Scientist: One residue stands out on this target, a glyoxalase-like domain-containing protein from Listeria: an arginine in a strand, flanked by phenylalanine and isoleucine. I want to know what a small binder should put against that surface. Here are the two chains.
Target: MNALSFSHAVHFVHDLEAVRTQLQHFGLKMETTEKESLPGTQSVITEFGLSHIQFLSITEKEAASKSFLGKEALQFLPVKQILGHLVIETSDLDGLRTQLLKKGHDLTLISGANEAEPLYTISGTLGGLAYPLIRKRCFSKNEAGHHALKEIHIRVDNPEIALYNWADLFNLQVIHNTLFLGDVALKFTKGSSNRLHALVFDTFSDTISQTEFRIGEGFYRFR
Starting binder: MLYYRIVRVRRGGKERIWIVISFADDDILFIQRLDDDDDDDVTLEDELEDPDVDLEEEWFEEE

Modelled complex:
């Protein structure tokens, strides 16, 4: 059985210290976890529930160019800061690979990934929209923070086509123009970026409710 | 460099007021809606992309 859930997002940023300062200013506590998983890059992790956001910046260009994520950061950061990747985890990687192969897609291990936490690409795109990265689900003992991720928004040229393509690709049911990764709604909206656009959280905090912050072209909203 | 602006958005007879705090020359924004009686999910981005809204901005700089 292929249970799919949100693992994390990768947000390419120019200056990790500026991001760290602003996350603290907005009341989002950073879990200080240093991950030096990729040469020429630096990351800051902010955790919520069983998920997280990885903010990634470049520290040395030649070294960064030797990994999948570093190459992508080098391509985008001269132009903009972006939510570069959605990462989905599966409880059954072999089953998902078999399912994808039947539909003409394959999983490929990305270069420079941490050997303990391998990441995979799915071959192909849909009209410029890359499919999410895949990882095998790791056992997690702790939930973090008070915010619950509820919605993932993707901006794409043709939302209806993307919706049904992803539903078919991942064997997900379409309910009211929405896909679900567990309790998390995955929504496609009209836009030209063809990428992950926003993460929406429920919060019990009256001071954060109805606020949002933006880093480059990525949004974090609290309802 | 820290500055903020108040953005007033009018559509029909309704007005929304947003506070936007800008960091790093608009690379990082904090956005808060000041009206608290409304349950809708409207975002500032949605309003800025709507051709039928009337916008007014006022800028403030700290430091």
């Amino acid at each position: 059985m292929n249970a799919l859930s949100f693992s994390h997002a990768v947000h390419f940023v120019h200056d990790l210290e500026a991001v760290r300062t602003q996350l603290q200013h907005f009341g989002l506590k950073m879990e200080t976890t240093e991950k030096e998983s990729l040469p020429g890059t630096q990351s800051v992790i902010t955790e919520f529930g069983l998920s997280h956001i990885q903010f990634l910046s470049i520290t040395e260009k030649e070294a960064a160019s030797k990994s999948f994520l570093g190459k992508e950061a080098l391509q985008f950061l001269p132009v903009k800061q972006i939510l570069g990747h959605l990462v989905i985890e599966t409880s059954d990687l072999d089953g998902l690979r078999t399912q994808l192969l039947k539909k003409g897609h394959d999983l490929t291990l990305i270069s420079g990934a941490n050997e303990a936490e391998p990441l995979y690409t799915i071959s192909g795109t849909l009209g410029g929209l890359a499919y999410p990265l895949i990882r095998k689900r790791c056992f997690s003992k702790n939930e973090a923070g008070h915010h619950a991720l509820k919605e993932i928004h993707i901006r794409v040229d043709n939302p209806e086509i993307a919706l049904y393509n992803w539903a078919d690709l991942f064997n997900l049911q379409v309910i009211h123009n929405t896909l679900f990764l567990g309790d998390v709604a995955l929504k496609f909206t009209k836009g030209s970026s063809n990428r992950l656009h926003a993460l929406v959280f429920d919060t019990f905090s009256d001071t954060i409710s109805q606020t949002e912050f933006r880093i480059g072209e990525g949004f974090y909203r609290f309802r | 460099m820290l500055y903020y602006r108040i953005v007033r958005v009018r559509r029909g007879g309704k007005e929304r007021i947003w506070i936007v705090i800008s960091f790093a020359d608009d690379d990082i924004l904090f956005i808060q809606r000041l009206d608290d009686d409304d349950d809708d999910d409207v975002t500032l981005e949605d309003e800025l992309e709507d051709p039928d809204v009337d916008l007014e901005e006022e800028w403030f700089e700290e430091e």
The arginine is the target's R214. Before we begin, where do the poses and outcomes come from?

Colleague: From a structure prediction model. The complexes and the verdicts on binding are all computed, nothing here is measured, and whether any of these designs really binds is unknown. Each design is compared with the incumbent, the best one so far.

Scientist: First mutation: L29K, in the binder's third strand. It swaps a greasy side chain for a positive one. After L29K, how well is the binder expected to bind?

Colleague: Probably less well than the starting design, which stays the incumbent. The model can't place either version on the target with confidence, so there are no contacts to explain the result.

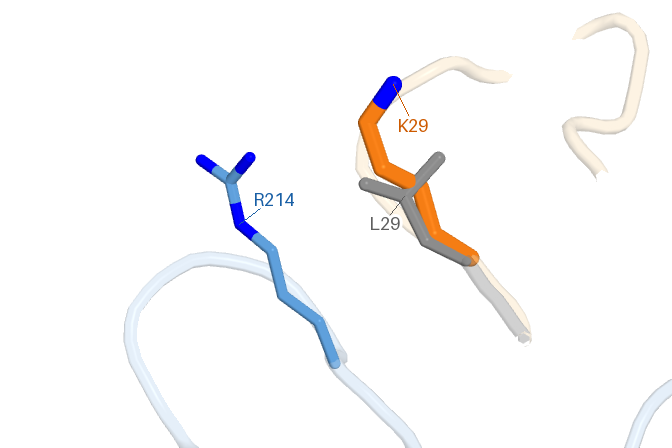
Close-up of L29K, with the old side chain in gray, the new one in orange and the target's R214 in blue. Dashes in these pictures mark polar contacts in a single prediction; a bond that most other predictions lack is treated as absent in the text.

Scientist: Two positions along the same strand, assume I31R were introduced. Is binding to the target predicted to drop?

Colleague: Yes, it's predicted to drop, so I31 stays. Arginine replaces a hydrophobic side chain with a long charged one, but again neither pose is reliable, and the cause stays open.

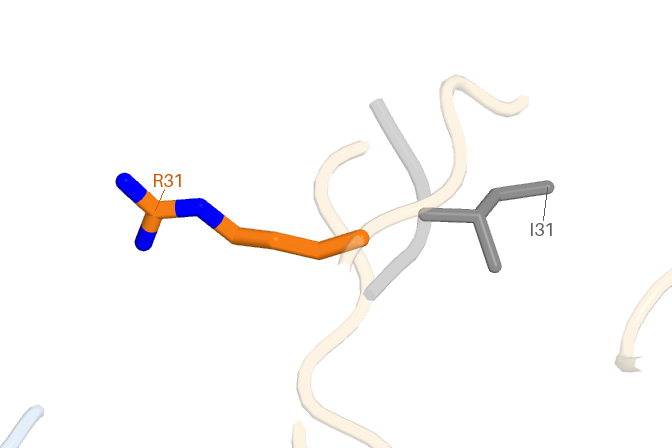
Close-up of I31R, with the old binder laid onto the new pose and no target residue close enough to be drawn.

Scientist: Now strand 2, with F23M. That gives up an aromatic ring for a flexible, still hydrophobic chain. Would you keep the variant or drop it?

Colleague: Drop it; predicted binding suffers. The incumbent is still the starting design, and without a trustworthy pose I can't say what the ring was doing.

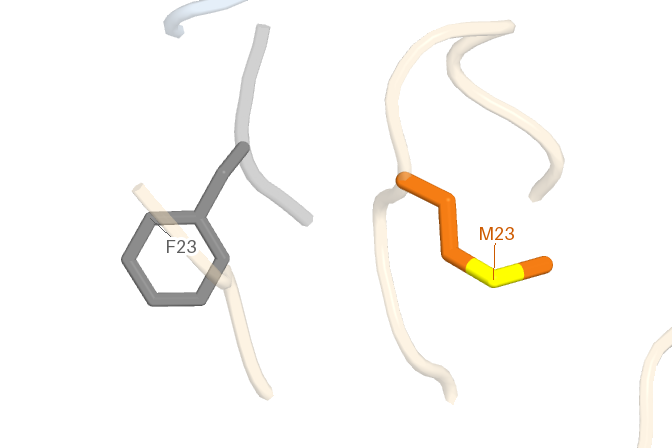
Close-up of F23M, with the old binder laid onto the new pose and no target residue close enough to be drawn.

Scientist: Back to position 29, this time with a negative charge: L29D. Does the binder bind the target better with it, according to the model?

Colleague: Yes, far better, and D29 is carried forward. The model now settles on a confident pose. In it, D29 forms a salt bridge with the target's R214, packs against it, and pairs with it backbone to backbone. Opposite charges probably account for part of the gain, though with no reliable earlier pose there is no contact-by-contact comparison.

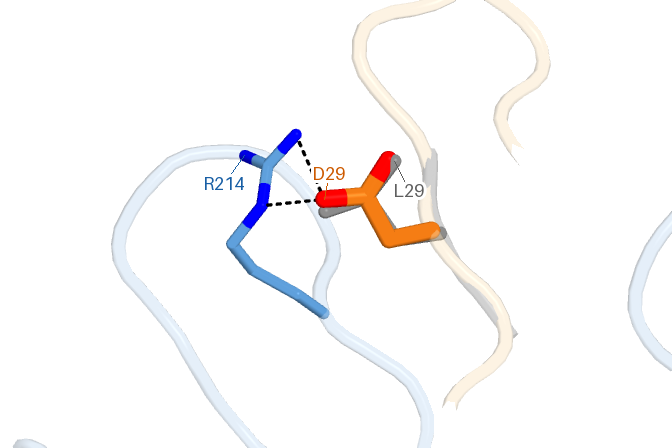
Close-up of L29D beside the target's R214.

Scientist: With D29 in place, back to F23, now as F23Y. The ring stays and gains a hydroxyl. True or false: the mutation is predicted to strengthen binding.

Colleague: False; predicted binding is essentially unchanged, and the incumbent keeps F23. Both side chains pack against the target's Q22 and F26, so the hydroxyl seems to add little.

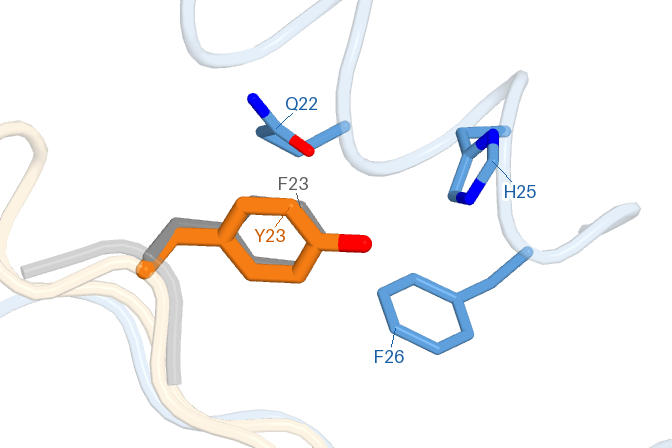
Close-up of F23Y with the target's Q22, H25 and F26.

Scientist: In the first helix there's E45H, which removes a negative charge. Should it go into the affinity-maturation round?

Colleague: Optional; predicted binding seems unaffected, so E45 stays in the incumbent. E45 makes salt bridges with the target's R155 and R221, a hydrogen bond to H197, and contact with F219. H45 loses the salt bridges but keeps the hydrogen bond and the F219 contact, and also packs against H197. What remains may make up for the lost charge.

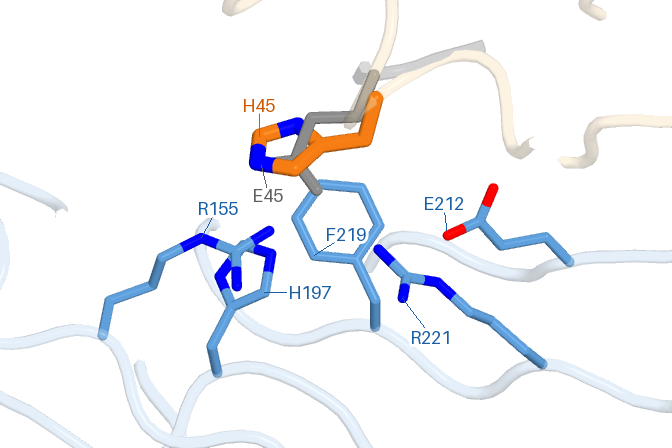
Close-up of E45H with the target's R155, H197, E212, F219 and R221.

Scientist: Position 23 once more: F23I, hydrophobic but with no ring. After that, how well is the binder expected to bind?

Colleague: Probably about as well as before, and F23 remains. I23 still packs against the target's Q22 and F26, which suggests that, in this pose, an aromatic ring isn't essential here.

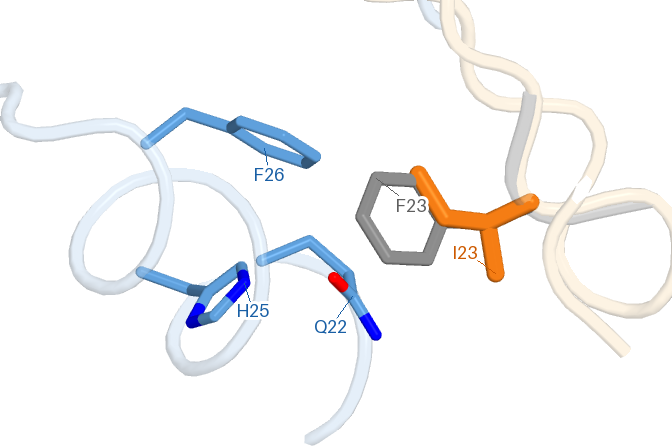
Close-up of F23I with the target's Q22, H25 and F26.

Scientist: Next is a loop residue, D41, which has a salt bridge with the target's R223. Assume D41F were introduced. Is binding predicted to drop?

Colleague: No, it's predicted to rise, and F41 joins D29 in the incumbent. The salt bridge goes, but the ring packs across the target's Q210, R221, F222 and R223. That broader contact probably outweighs the lost charge pair. Elsewhere, the binder's R33 gains a backbone pairing with Q210.

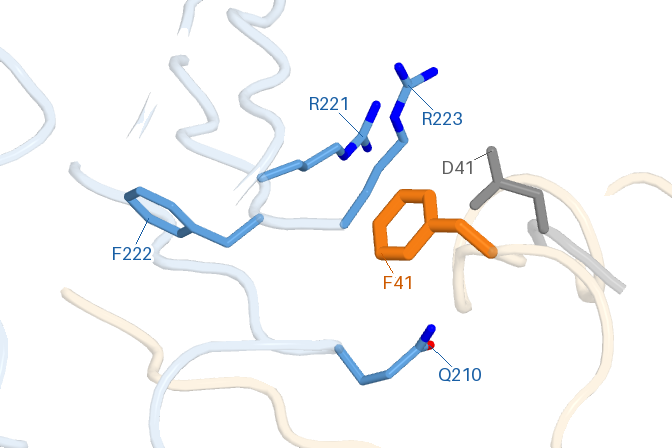
Close-up of D41F with the target's Q210, R221, F222 and R223.

Scientist: Now three mutations at once: F30I in strand 3, T43S in the loop and E57V in strand 4. Would you keep the F30I+T43S+E57V variant or drop it?

Colleague: Keep it; predicted binding improves, and all three are carried forward. The local contacts don't explain why. I30 still packs against the target's F26 and F213 but loses T211, S43 keeps R221 but loses E212, and position 57 has no steady contact either way. Elsewhere, I28 reaches A18, and Q32 gains F26 and a hydrogen bond to T211, while F23 loses F26. The credit can't be divided.

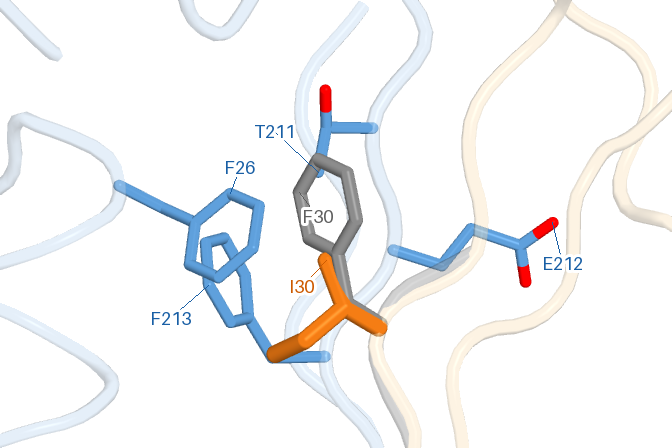
Close-up of F30I with the target's F26, T211, E212 and F213.

Scientist: Another triple: I30F, which restores the earlier ring, with F41Q in the loop and L44Q at the start of the helix. Does the binder bind better with I30F+F41Q+L44Q in the model?

Colleague: No, far worse, so the incumbent stands. F30 regains the target's T211, and Q44 keeps the backbone hydrogen bond to E212. Q41, though, touches only R223, where F41 covered five residues. Losing that broad hydrophobic contact is a likely contributor, but the three mutations weren't separated.

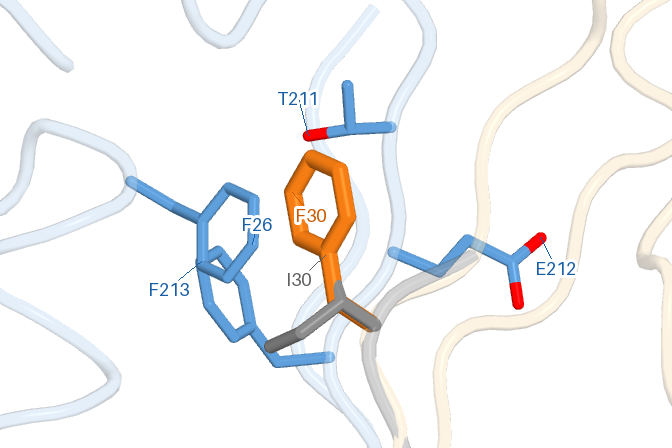
Close-up of I30F with the target's F26, T211, E212 and F213.

Scientist: Q32 in strand 3 packs against the target's F26 and T211 and hydrogen-bonds to T211. True or false: Q32K is predicted to strengthen binding.

Colleague: False; predicted binding is essentially unchanged, and Q32 stays. K32 keeps the T211 hydrogen bond and adds one to the backbone of T207, but gives up F26. One contact seems to replace another.

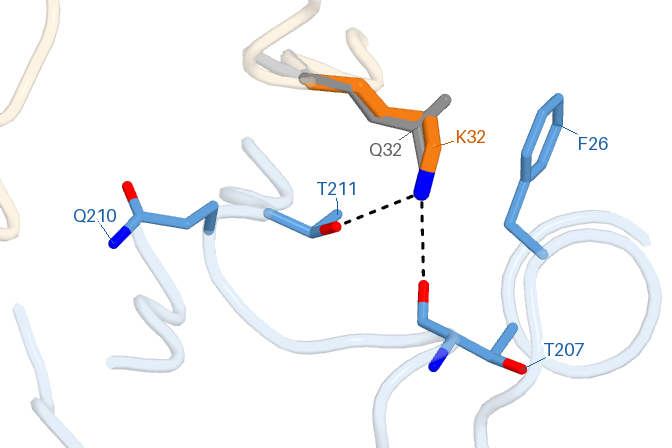
Close-up of Q32K with the target's F26, T207, Q210 and T211.

Scientist: D40 sits in the loop beside F41. Should D40G, which strips the side chain away, go into the affinity-maturation round?

Colleague: Optional; predicted binding seems unaffected, and D40 is retained. Either residue only grazes the target's Q210, so there was little side-chain contact to lose.

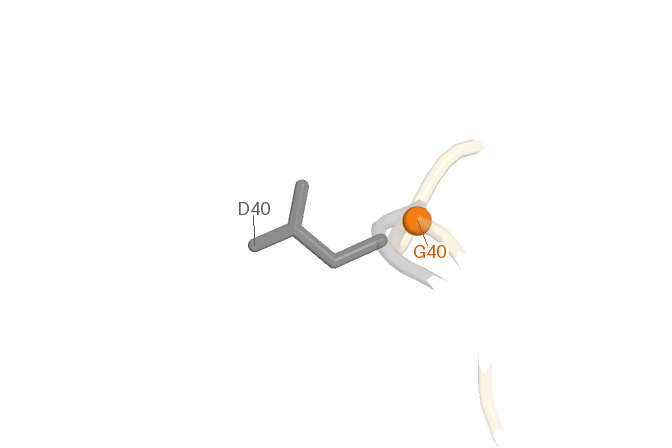
Close-up of D40G, with no target residue close enough to be drawn.

Scientist: I19L in strand 2 only reshapes a hydrophobic side chain. After it, how well is the binder expected to bind?

Colleague: Probably about as well as before, so I19 stays. Neither version has a steady contact with the target. Q32 loses its hydrogen bond to T211 in this model, with no clear effect on the outcome.

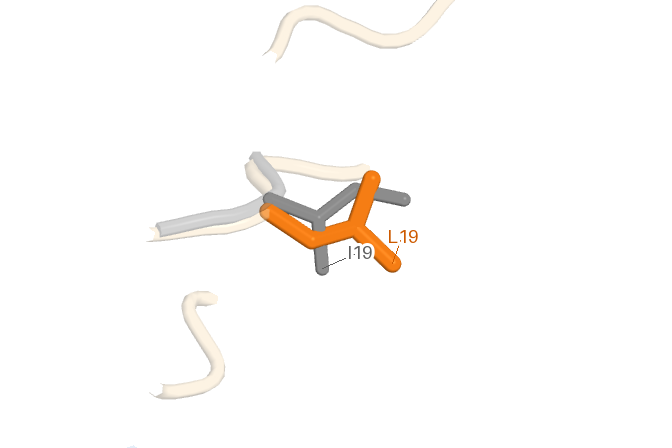
Close-up of I19L, with no target residue close enough to be drawn.

Scientist: Assume Q32R were introduced, a larger positive group than lysine. Is binding predicted to drop?

Colleague: No, it's predicted to stay level, and the incumbent keeps Q32. R32 holds the T211 hydrogen bond and adds others to the backbones of the target's F26 and T207, while losing the packing on F26 and T211. As with lysine, gains and losses may balance.

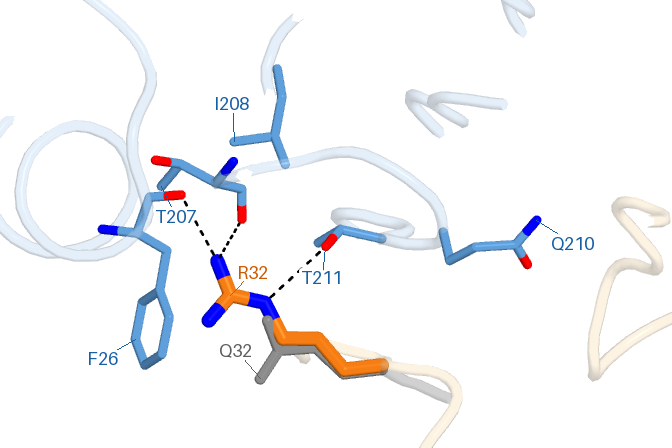
Close-up of Q32R with the target's F26, T207, I208, Q210 and T211.

Scientist: Next, I28V and D29G in strand 3, with E49Q in the helix. Would you keep the I28V+D29G+E49Q variant or drop it?

Colleague: Drop it; predicted binding suffers. V28 touches only the target's Q22, where I28 also reached A18, V19 and I215. G29 keeps the backbone pairing with R214 but loses the salt bridge, and Q49 loses its salt bridge with R155. Less hydrophobic contact and less charge pairing both fit the decline, but their shares are unknown.

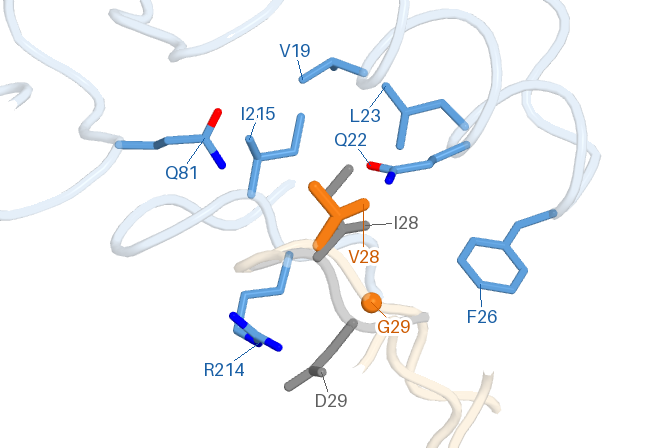
Close-up of I28V and D29G with the target's V19, Q22, L23, F26, Q81, R214 and I215.

Scientist: E49D, then, by itself. It keeps the charge on a shorter side chain. Is the binder predicted to bind better with it?

Colleague: No, about the same, and E49 stays. D49 makes no steady contact, so the salt bridge with the target's R155 is gone. That bridge apparently matters little on its own.

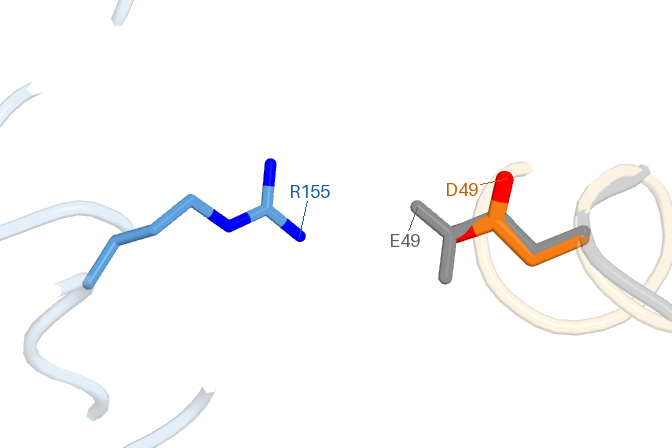
Close-up of E49D with the target's R155.

Scientist: D26 is in a loop, uncomfortably close to the target's D15. True or false: D26I is predicted to strengthen binding.

Colleague: False; predicted binding is essentially unchanged, and D26 stays. I26 removes the like-charge clash while keeping the contact with A18 and the backbone hydrogen bond to Q81. However, Q32 loses F26 and T211, which may offset the relief.

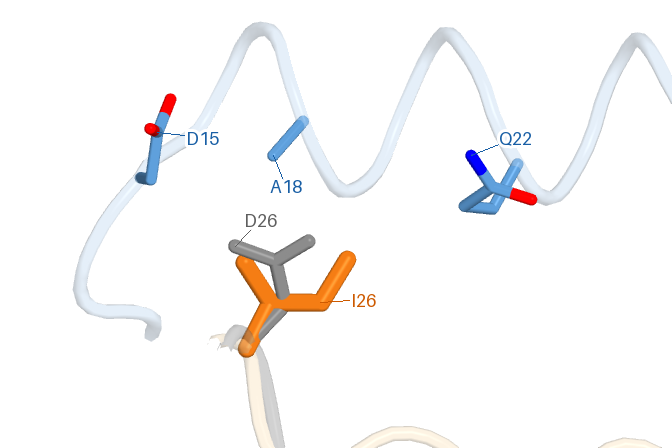
Close-up of D26I with the target's D15, A18 and Q22.

Scientist: One more triple: F23R, I30Q and F41Y. Should F23R+I30Q+F41Y go into the affinity-maturation round?

Colleague: No; it seems to undermine binding in the model, so the incumbent is unchanged. R23 barely meets the target, Q30 trades F213 for a hydrogen bond to Q22, and Y41 gains a hydrogen bond to E212 but no longer packs on E212 or F222. Putting polar groups at two hydrophobic positions may be the problem, though no single mutation can be blamed.

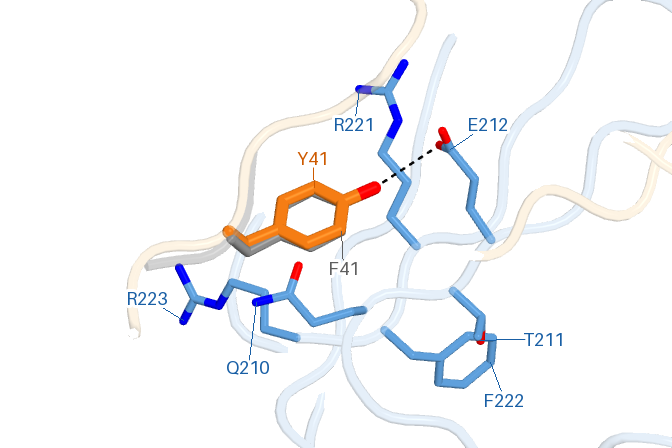
Close-up of F41Y with the target's Q210, T211, E212, R221, F222 and R223.

Scientist: So which design finishes as the best?

Colleague: The one carrying L29D, D41F, F30I, T43S and E57V, predicted to bind far better than the start.
Final binder: MLYYRIVRVRRGGKERIWIVISFADDDIDIIQRLDDDDDDFVSLEDELEDPDVDLEVEWFEEE

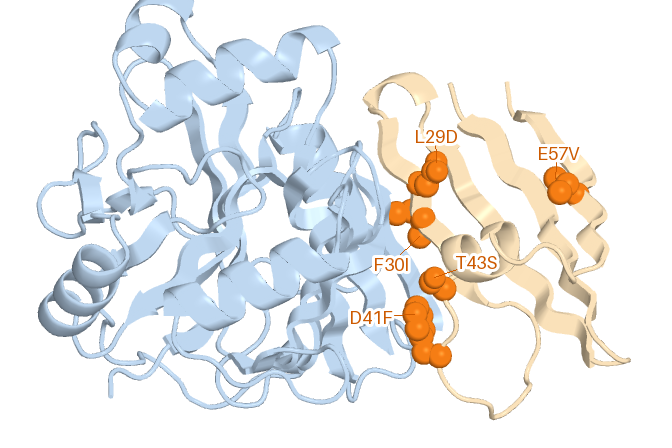
The whole final complex, with the target in pale blue, the binder in pale orange and the side chains that differ from the start as orange spheres.

Scientist: What does this target want from a binder, then?

Colleague: The predictions favor an acid at 29, facing the target's R214. Aspartate brought the largest gain, lysine did worse in the unplaced start, and glycine appeared only in a losing group. D27 also bridges R214, but was never varied.

At 41 they favor a broad aromatic. Phenylalanine beat aspartate on its own, while glutamine and tyrosine appeared only in losing groups, so tyrosine isn't settled.

Strand 3 should stay hydrophobic at 28 and 30, against A18, V19, Q22, I215, F26 and F213, though the evidence there comes only from grouped mutations. I31 pairs with E212 through its backbone, and arginine there did worse, before any pose was reliable.

Other positions look forgiving. Q32 accepts lysine or arginine, E45 accepts histidine, and E49 accepts aspartate. F23 accepts tyrosine or isoleucine in the confident pose, though methionine did worse in the start. D26I, D40G and I19L changed little.

What to avoid, on these predictions, is losing the acid at 29, shrinking the contact at 41, or putting polar groups where strand 3 meets hydrophobic residues.